# A nanobody against a helix-turn-helix protein, change by change

The target was a helix-turn-helix domain-containing protein from Alphaproteobacteria, possibly a single domain of it, and the starting binder was a 122-residue nanobody. Every structure and binding effect described here was predicted, and none was measured.

Target: MNIAEIFAANLRAVRVARGISQAKLANSAGLNTKYVGRLERGRQSPALTTVAAIADALSIEPAEFIAHDPSRVIKLASST

Starting design: QVQLVESGGGLVQAGGSLRLSCAASGSDFIINIMGWYRQAPGKQRELVAVIFSGGSTVYADSVEGRSTISSDNAKNTVYLQLSSLKPEDTAVYYCNAKAESGSDTKDVTEYWGQGTQVTVSS

Computed backbone of the complex, before any changes:
Amino acid sequence: MNIAEIFAANLRAVRVARGISQAKLANSAGLNTKYVGRLERGRQSPALTTVAAIADALSIEPAEFIAHDPSRVIKLASST
Amino acid sequence: QVQLVESGGGLVQAGGSLRLSCAASGSDFIINIMGWYRQAPGKQRELVAVIFSGGSTVYADSVEGRSTISSDNAKNTVYLQLSSLKPEDTAVYYCNAKAESGSDTKDVTEYWGQGTQVTVSS
């Protein structure tokens, strides 16, 4: 998997585990909803500033979104 | 709507095993994450194990190495095998599912089962 696909998979896993819509995530991160959709499908690589905005909105360190460790990122999202 | 039906709880001796089942039924939803949480008397509900639709699994540290979560995607059913059970595993075990709607908004809804009691005697 390339890094854009890793980011996409981690983002979707965290968002769904947190129980939030793409629209709500986009609003929290100051992003367009269709752009979040493209990111989650691996169709677009995020800028580093976009990764930072998403990580901040979800209270997860940016590095977690680019690590190929799906069990870890789901565990982080599933805890309080 | 999704409905969750749990089974397999009961009384077991320490060192024993149990298999919990949770079947999801309903329409027009894609279930992304299923699994179990547990709550012992006087404690907060805690994660036990979850399985993501891609097959990734997560276990709480307290049950890692003693539990296996698996799924039958054709039946929307997950199983939790608990082994080497200890008295501290005594709790109500709740099935949980997170489902993403098929709509453009991708809303996520969380569902809980009624719970099944697991009691481990010393």

Residues are numbered sequentially along each chain, not by an antibody scheme. The binder lay across two stretches of the target. Its CDR1 residues N32 and I33 and CDR3 residues K98 and V108 covered the patch from target V16 to I20. Also in CDR3, E100 formed salt bridges with target R12 and R15, and K106 reached target R15 and Q22. In CDR2, F52, T57 and V58 met the target helix bearing S71, I74 and K75, while framework D61 paired with that lysine.

Each mutant was made from the running best and compared with it.

## CDR2 and CDR1 along the target's helices

S56P ranked higher than the starting design. The binder's serine had only grazed target P70 and S71, whereas proline packed against target P70 and I74. Its rigid, nonpolar ring probably suited that surface and may have steadied the loop. Elsewhere, binder Y37 and K98 gained hydrogen bonds to the backbone of target S78 and A17, respectively, although I33 slipped off target V16. This mutant became the running best.

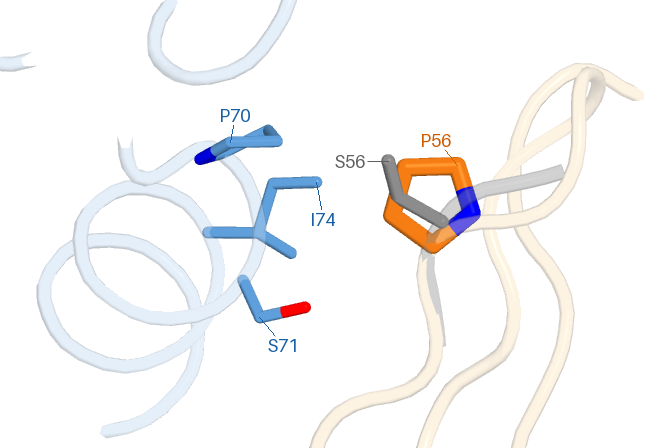
S56P beside target P70, S71 and I74, with the old side chain gray, the new one orange and target residues blue. In every panel, a dashed line is a polar contact in that particular model; some don't hold up in repeat predictions, and the text doesn't count them.

With I33Y, computed binding went up sharply. Isoleucine had been making only glancing contacts, but tyrosine rested on target A17 and hydrogen-bonded to target S78. A long aromatic side chain with a polar tip apparently could bridge the two stretches of the site. Binder N32 lost its packing on target V16, and the change was carried forward.

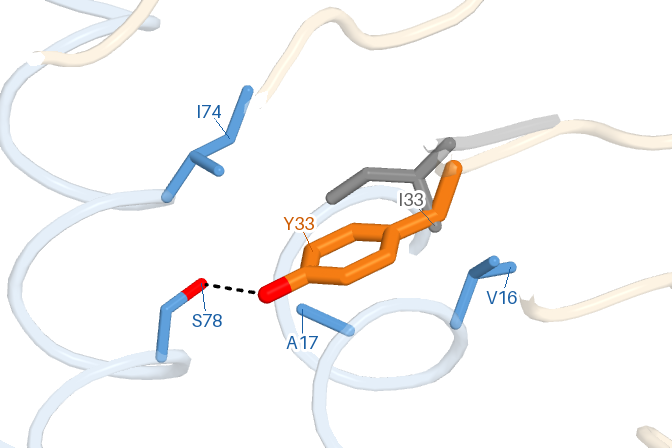
I33Y with target V16, A17, I74 and S78.

## Side chains facing the arginines and the K75 helix

E100Y was predicted to destabilize the complex severely. Glutamate had paired with target R12 and R15, despite lying near the like-charged target E40. The mutant had no reliable pose, so its contacts could not be read, but a bulky, uncharged ring would be a poor substitute for a carboxylate facing arginines.

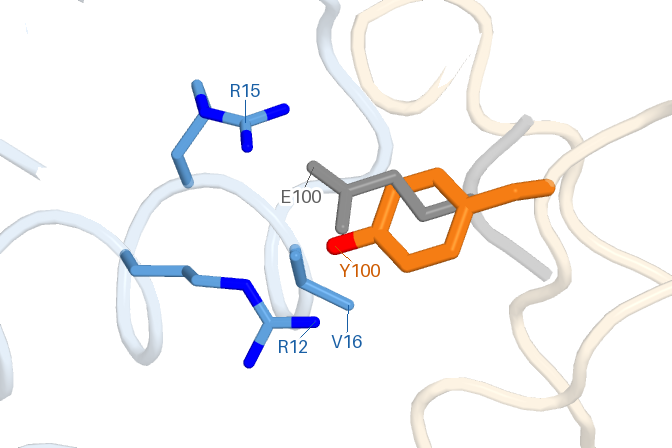
E100Y laid onto the earlier design's pose, with target R12, R15 and V16.

V58I+K106R scored far below the running best. Isoleucine touched the same target residues as valine, S71, I74 and K75. Arginine kept the backbone hydrogen bond to target R15 and the packing on Q22, but brought its positive charge near target R12. Binder Y37 also lost its bond to target S78. Repulsion, crowding at position 58, or both could have been responsible.

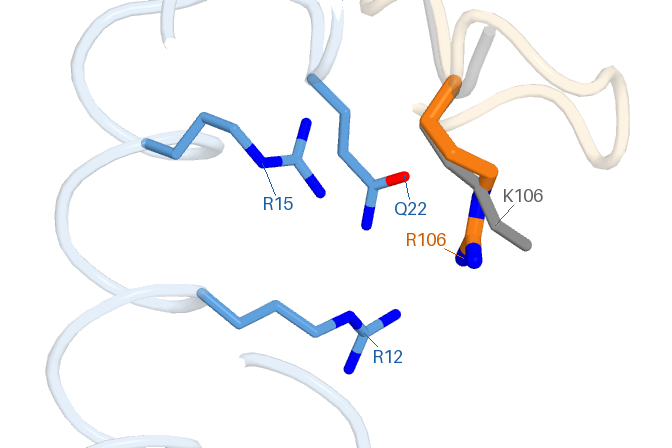
K106R with target R12, R15 and Q22.

T57N was predicted to be neutral. The binder's backbone hydrogen bond to target S71 faded to a slight touch, while binder V50 settled against target I74 and P56 against S71. These shifts may have offset each other, and T57 was retained.

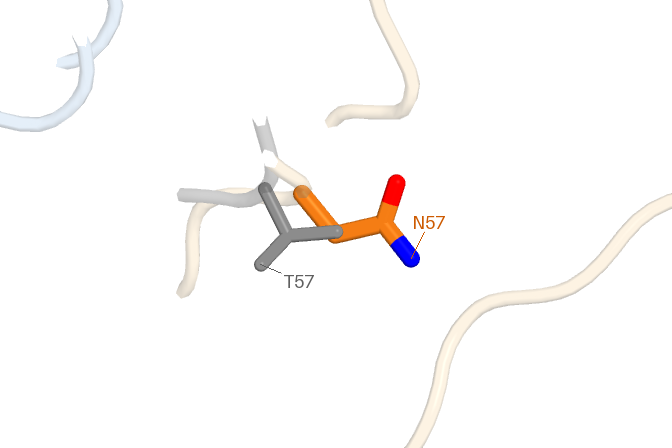
T57N, with no target residue close enough to be drawn.

Y33I+K106G ranked much lower. Isoleucine still packed on target A17 but could not hydrogen-bond to S78. Glycine preserved the backbone bond to target R15 and lost the packing on Q22, while binder N32 returned to target V16. Given the earlier gain from I33Y alone, reversing it probably explained much of the drop, leaving glycine's share unknown.

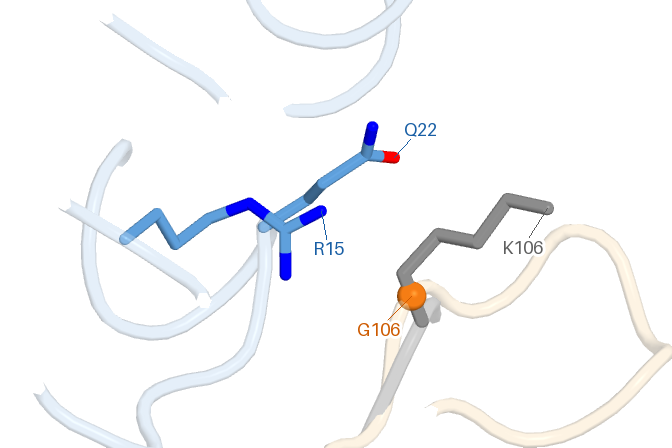
K106G with target R15 and Q22.

## The nonpolar surface around target I74

Computed binding went down steeply with F52L. Phenylalanine had spanned target A13, V16 and I74, and leucine reached only A13 and I74. Both side chains are hydrophobic, so the broad ring's coverage of this surface seemed to matter.

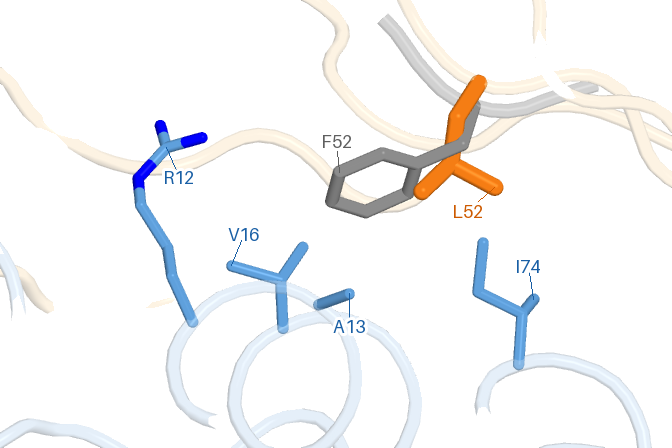
F52L with target R12, A13, V16 and I74.

V50A+V58A was predicted to be beneficial. Position 50 remained at the margin of target I74, now also brushing S78. Alanine at 58 kept the packing on target I74 and K75 but no longer on S71, and binder T105 lost a backbone hydrogen bond with target Q22. The contacts did not explain the gain, though smaller side chains may have let the helix seat more comfortably. Neither change was tested alone, and both entered the running best.

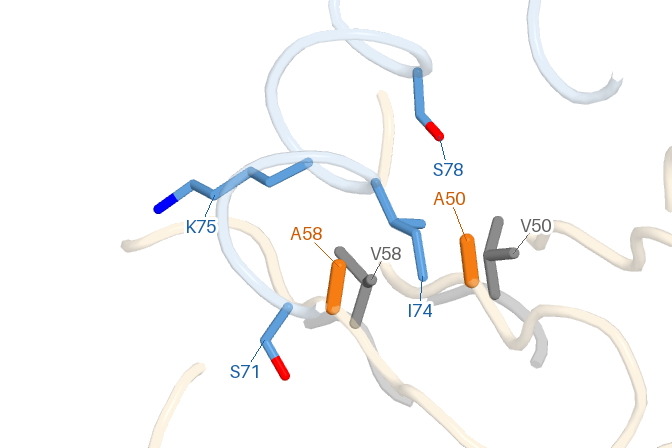
V50A+V58A with target S71, I74, K75 and S78.

## CDR3 and the target loop after R18

K98T+K106E was predicted to be strongly deleterious. Binder K98 had hydrogen-bonded to the backbone of target A17 and lain along A17, R18 and G19, while K106 had held target R15 and Q22. No dependable pose emerged for the mutant. Threonine probably lacked the reach of lysine, but the charge reversal at 106 could also have contributed.

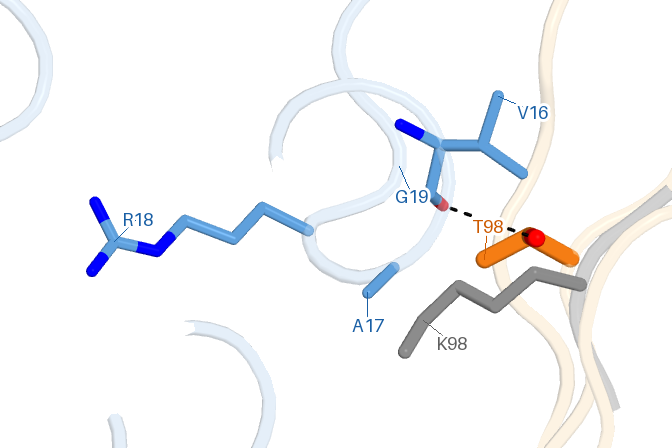
K98T with target V16, A17, R18 and G19.

D104E+T105D scored about level with the running best and was not kept. Glutamate only skimmed target Q22 and K34. Aspartate at 105, where threonine had made little contact, gained a backbone hydrogen bond with target Q22 and packed on A23. Extra contacts at this edge evidently brought no net predicted benefit.

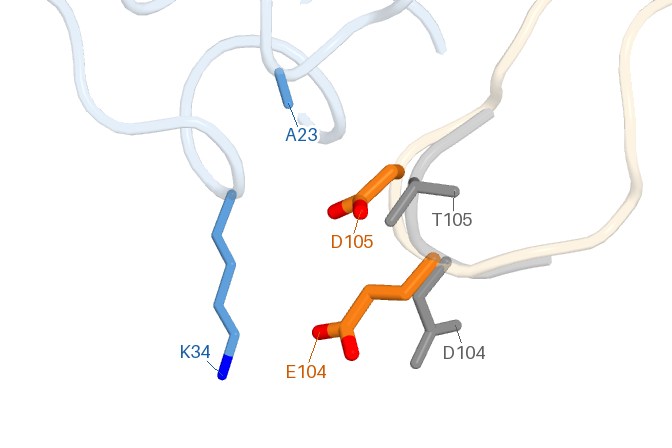
D104E+T105D with target A23 and K34.

V108L ranked lower. Leucine added target V16 to the contacts that valine had made with G19 and I20. However, binder K98 lost its packing on target A17, and E100 lost its salt bridge with target R15 while moving away from E40. The longer side chain seemed to gain its contact by displacing its neighbors.

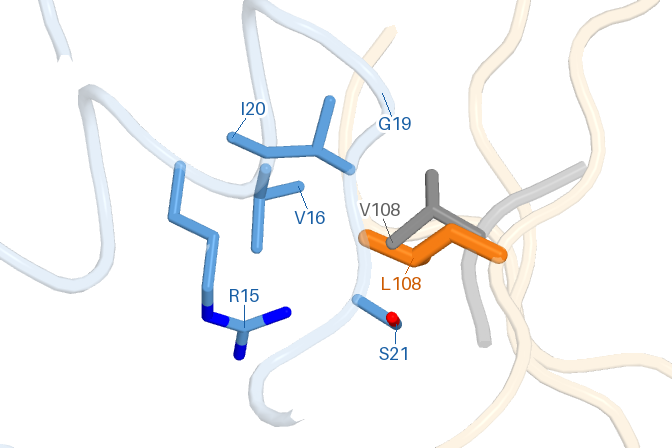
V108L with target R15, V16, G19, I20 and S21.

## CDR2 and the flanks of the site

F52K+Y59H was predicted to destabilize the complex. Lysine packed on target A13 and I74, but missed V16 and put a positive charge near R12. Histidine at 59 lost the backbone hydrogen bond to target K75. Either change could have hurt, and the contacts did not explain why this pair cost less than F52L.

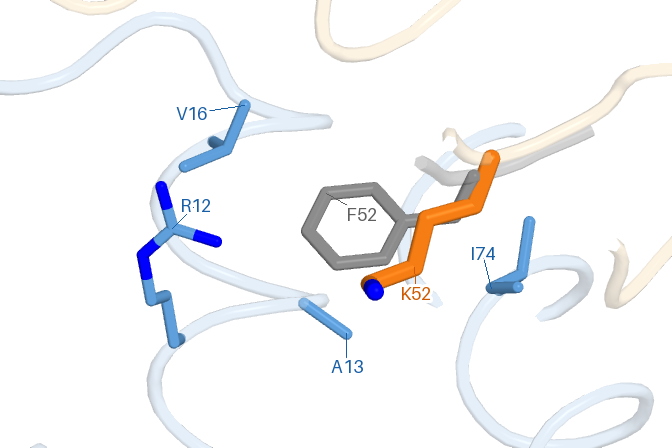
F52K with target R12, A13, V16 and I74.

D104E alone left computed binding essentially unchanged. Both acidic side chains only grazed target Q22, as would fit a position facing mostly solvent. The running best kept D104.

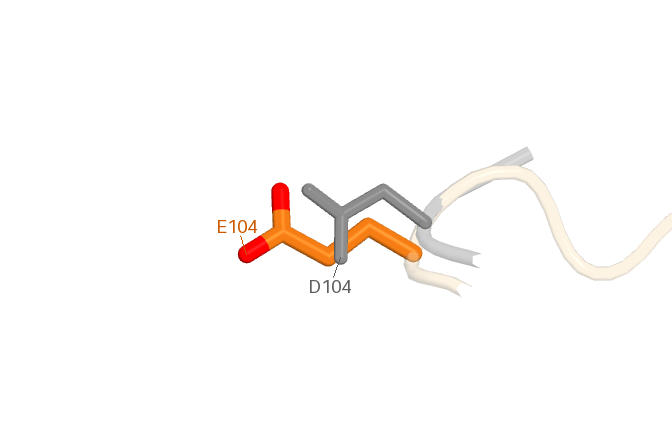
D104E, with no target residue close enough to be drawn.

F52D+P56A scored far below the running best. The binder adopted a different pose, with aspartate forming a salt bridge to target R15 and alanine lying against R12. The former packing on target A13, V16, P70 and I74 was gone from these positions. The new ion pair apparently could not replace that nonpolar footing, though the two changes could not be separated.

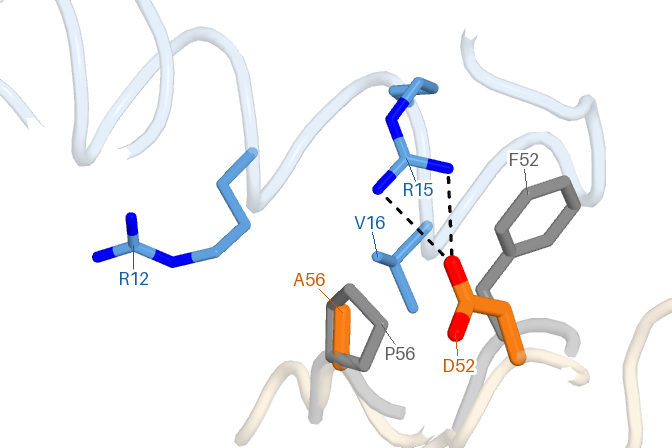
F52D+P56A with target R12, R15 and V16, the old binder laid onto the new pose.

## Around target A17, Q22 and R12

Y33F+V108E ranked much lower. It yielded no trustworthy pose, so any explanation rested on chemistry. Phenylalanine lacked the hydroxyl that had bonded to target S78, and glutamate placed a charge where valine had covered target G19 and I20. Either or both could have caused the fall.

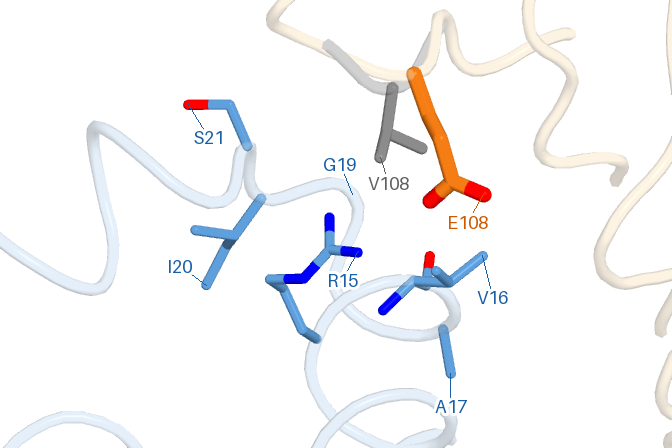
V108E laid onto the earlier design's pose, with target R15, V16, A17, G19, I20 and S21.

The predicted effect of T105N was neutral, and it was not adopted. Like aspartate before it, asparagine gained a backbone-to-backbone hydrogen bond with target Q22, again suggesting that this bond counted for little.

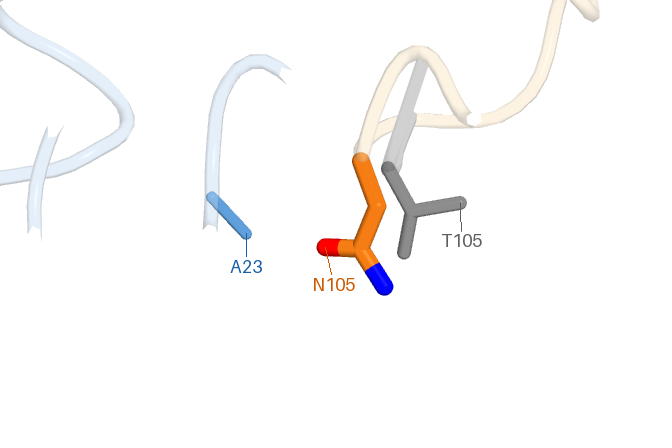
T105N with target A23.

S53N+E100D ranked about the same as the running best, which stayed in place. Position 53 still only brushed target R12. Aspartate at 100 kept the salt bridges with target R12 and R15 and the packing on V16, without the close approach to E40. CDR3 rearranged: K98 left target G19, K106 released R15 and Q22, and D104 formed backbone bonds with Q22 and A23. The shorter acid thus appeared to serve, with the loop finding another grip.

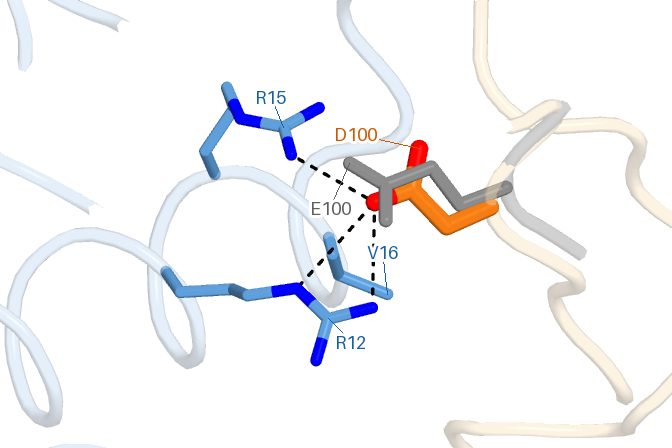
E100D with target R12, R15 and V16.

## What this target asks of a binder

The best design overall carried I33Y+V50A+S56P+V58A. It ranked far higher than the start, and its interface was predicted with confidence.

Final design: QVQLVESGGGLVQAGGSLRLSCAASGSDFIINYMGWYRQAPGKQRELVAAIFSGGPTAYADSVEGRSTISSDNAKNTVYLQLSSLKPEDTAVYYCNAKAESGSDTKDVTEYWGQGTQVTVSS

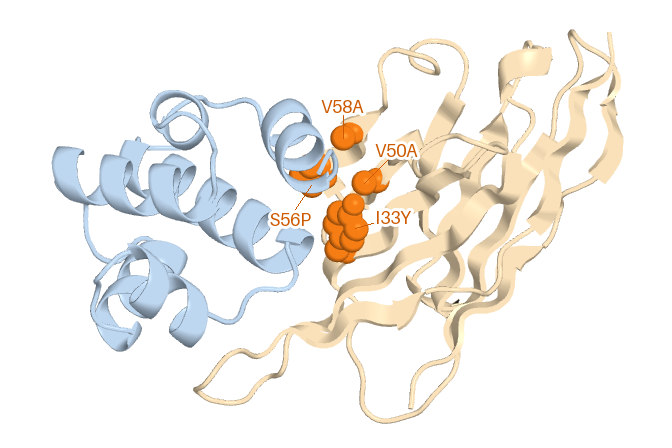
The final complex, with the target pale blue, the binder pale orange and side chains that differ from the start as orange spheres.

The predictions favored a binder that bridged the target's two stretches with aromatic side chains: tyrosine at 33, between target A17 and S78, and phenylalanine at 52, across target A13, V16 and I74. They favored proline at 56 against target P70 and I74, and alanines at 50 and 58, at least as a pair. Binder Y37, L47, T57, Y59 and D61 completed the modelled contact with target S71, K75 and S78.

In CDR3, the predictions favored an acid at 100 facing target R12 and R15, and compact valine at 108 over target G19 and I20. The lysines at 98 and 106 looked worth keeping, though neither was changed alone. Positions 53, 57, 104 and 105 tolerated the polar replacements tried.

The predictions argued against removing the ring at 52, the tyrosine at 33 or the charge at 100, and against enlarging 108. More tentatively, they disfavored new positive charge near target R12 and an acid at 108.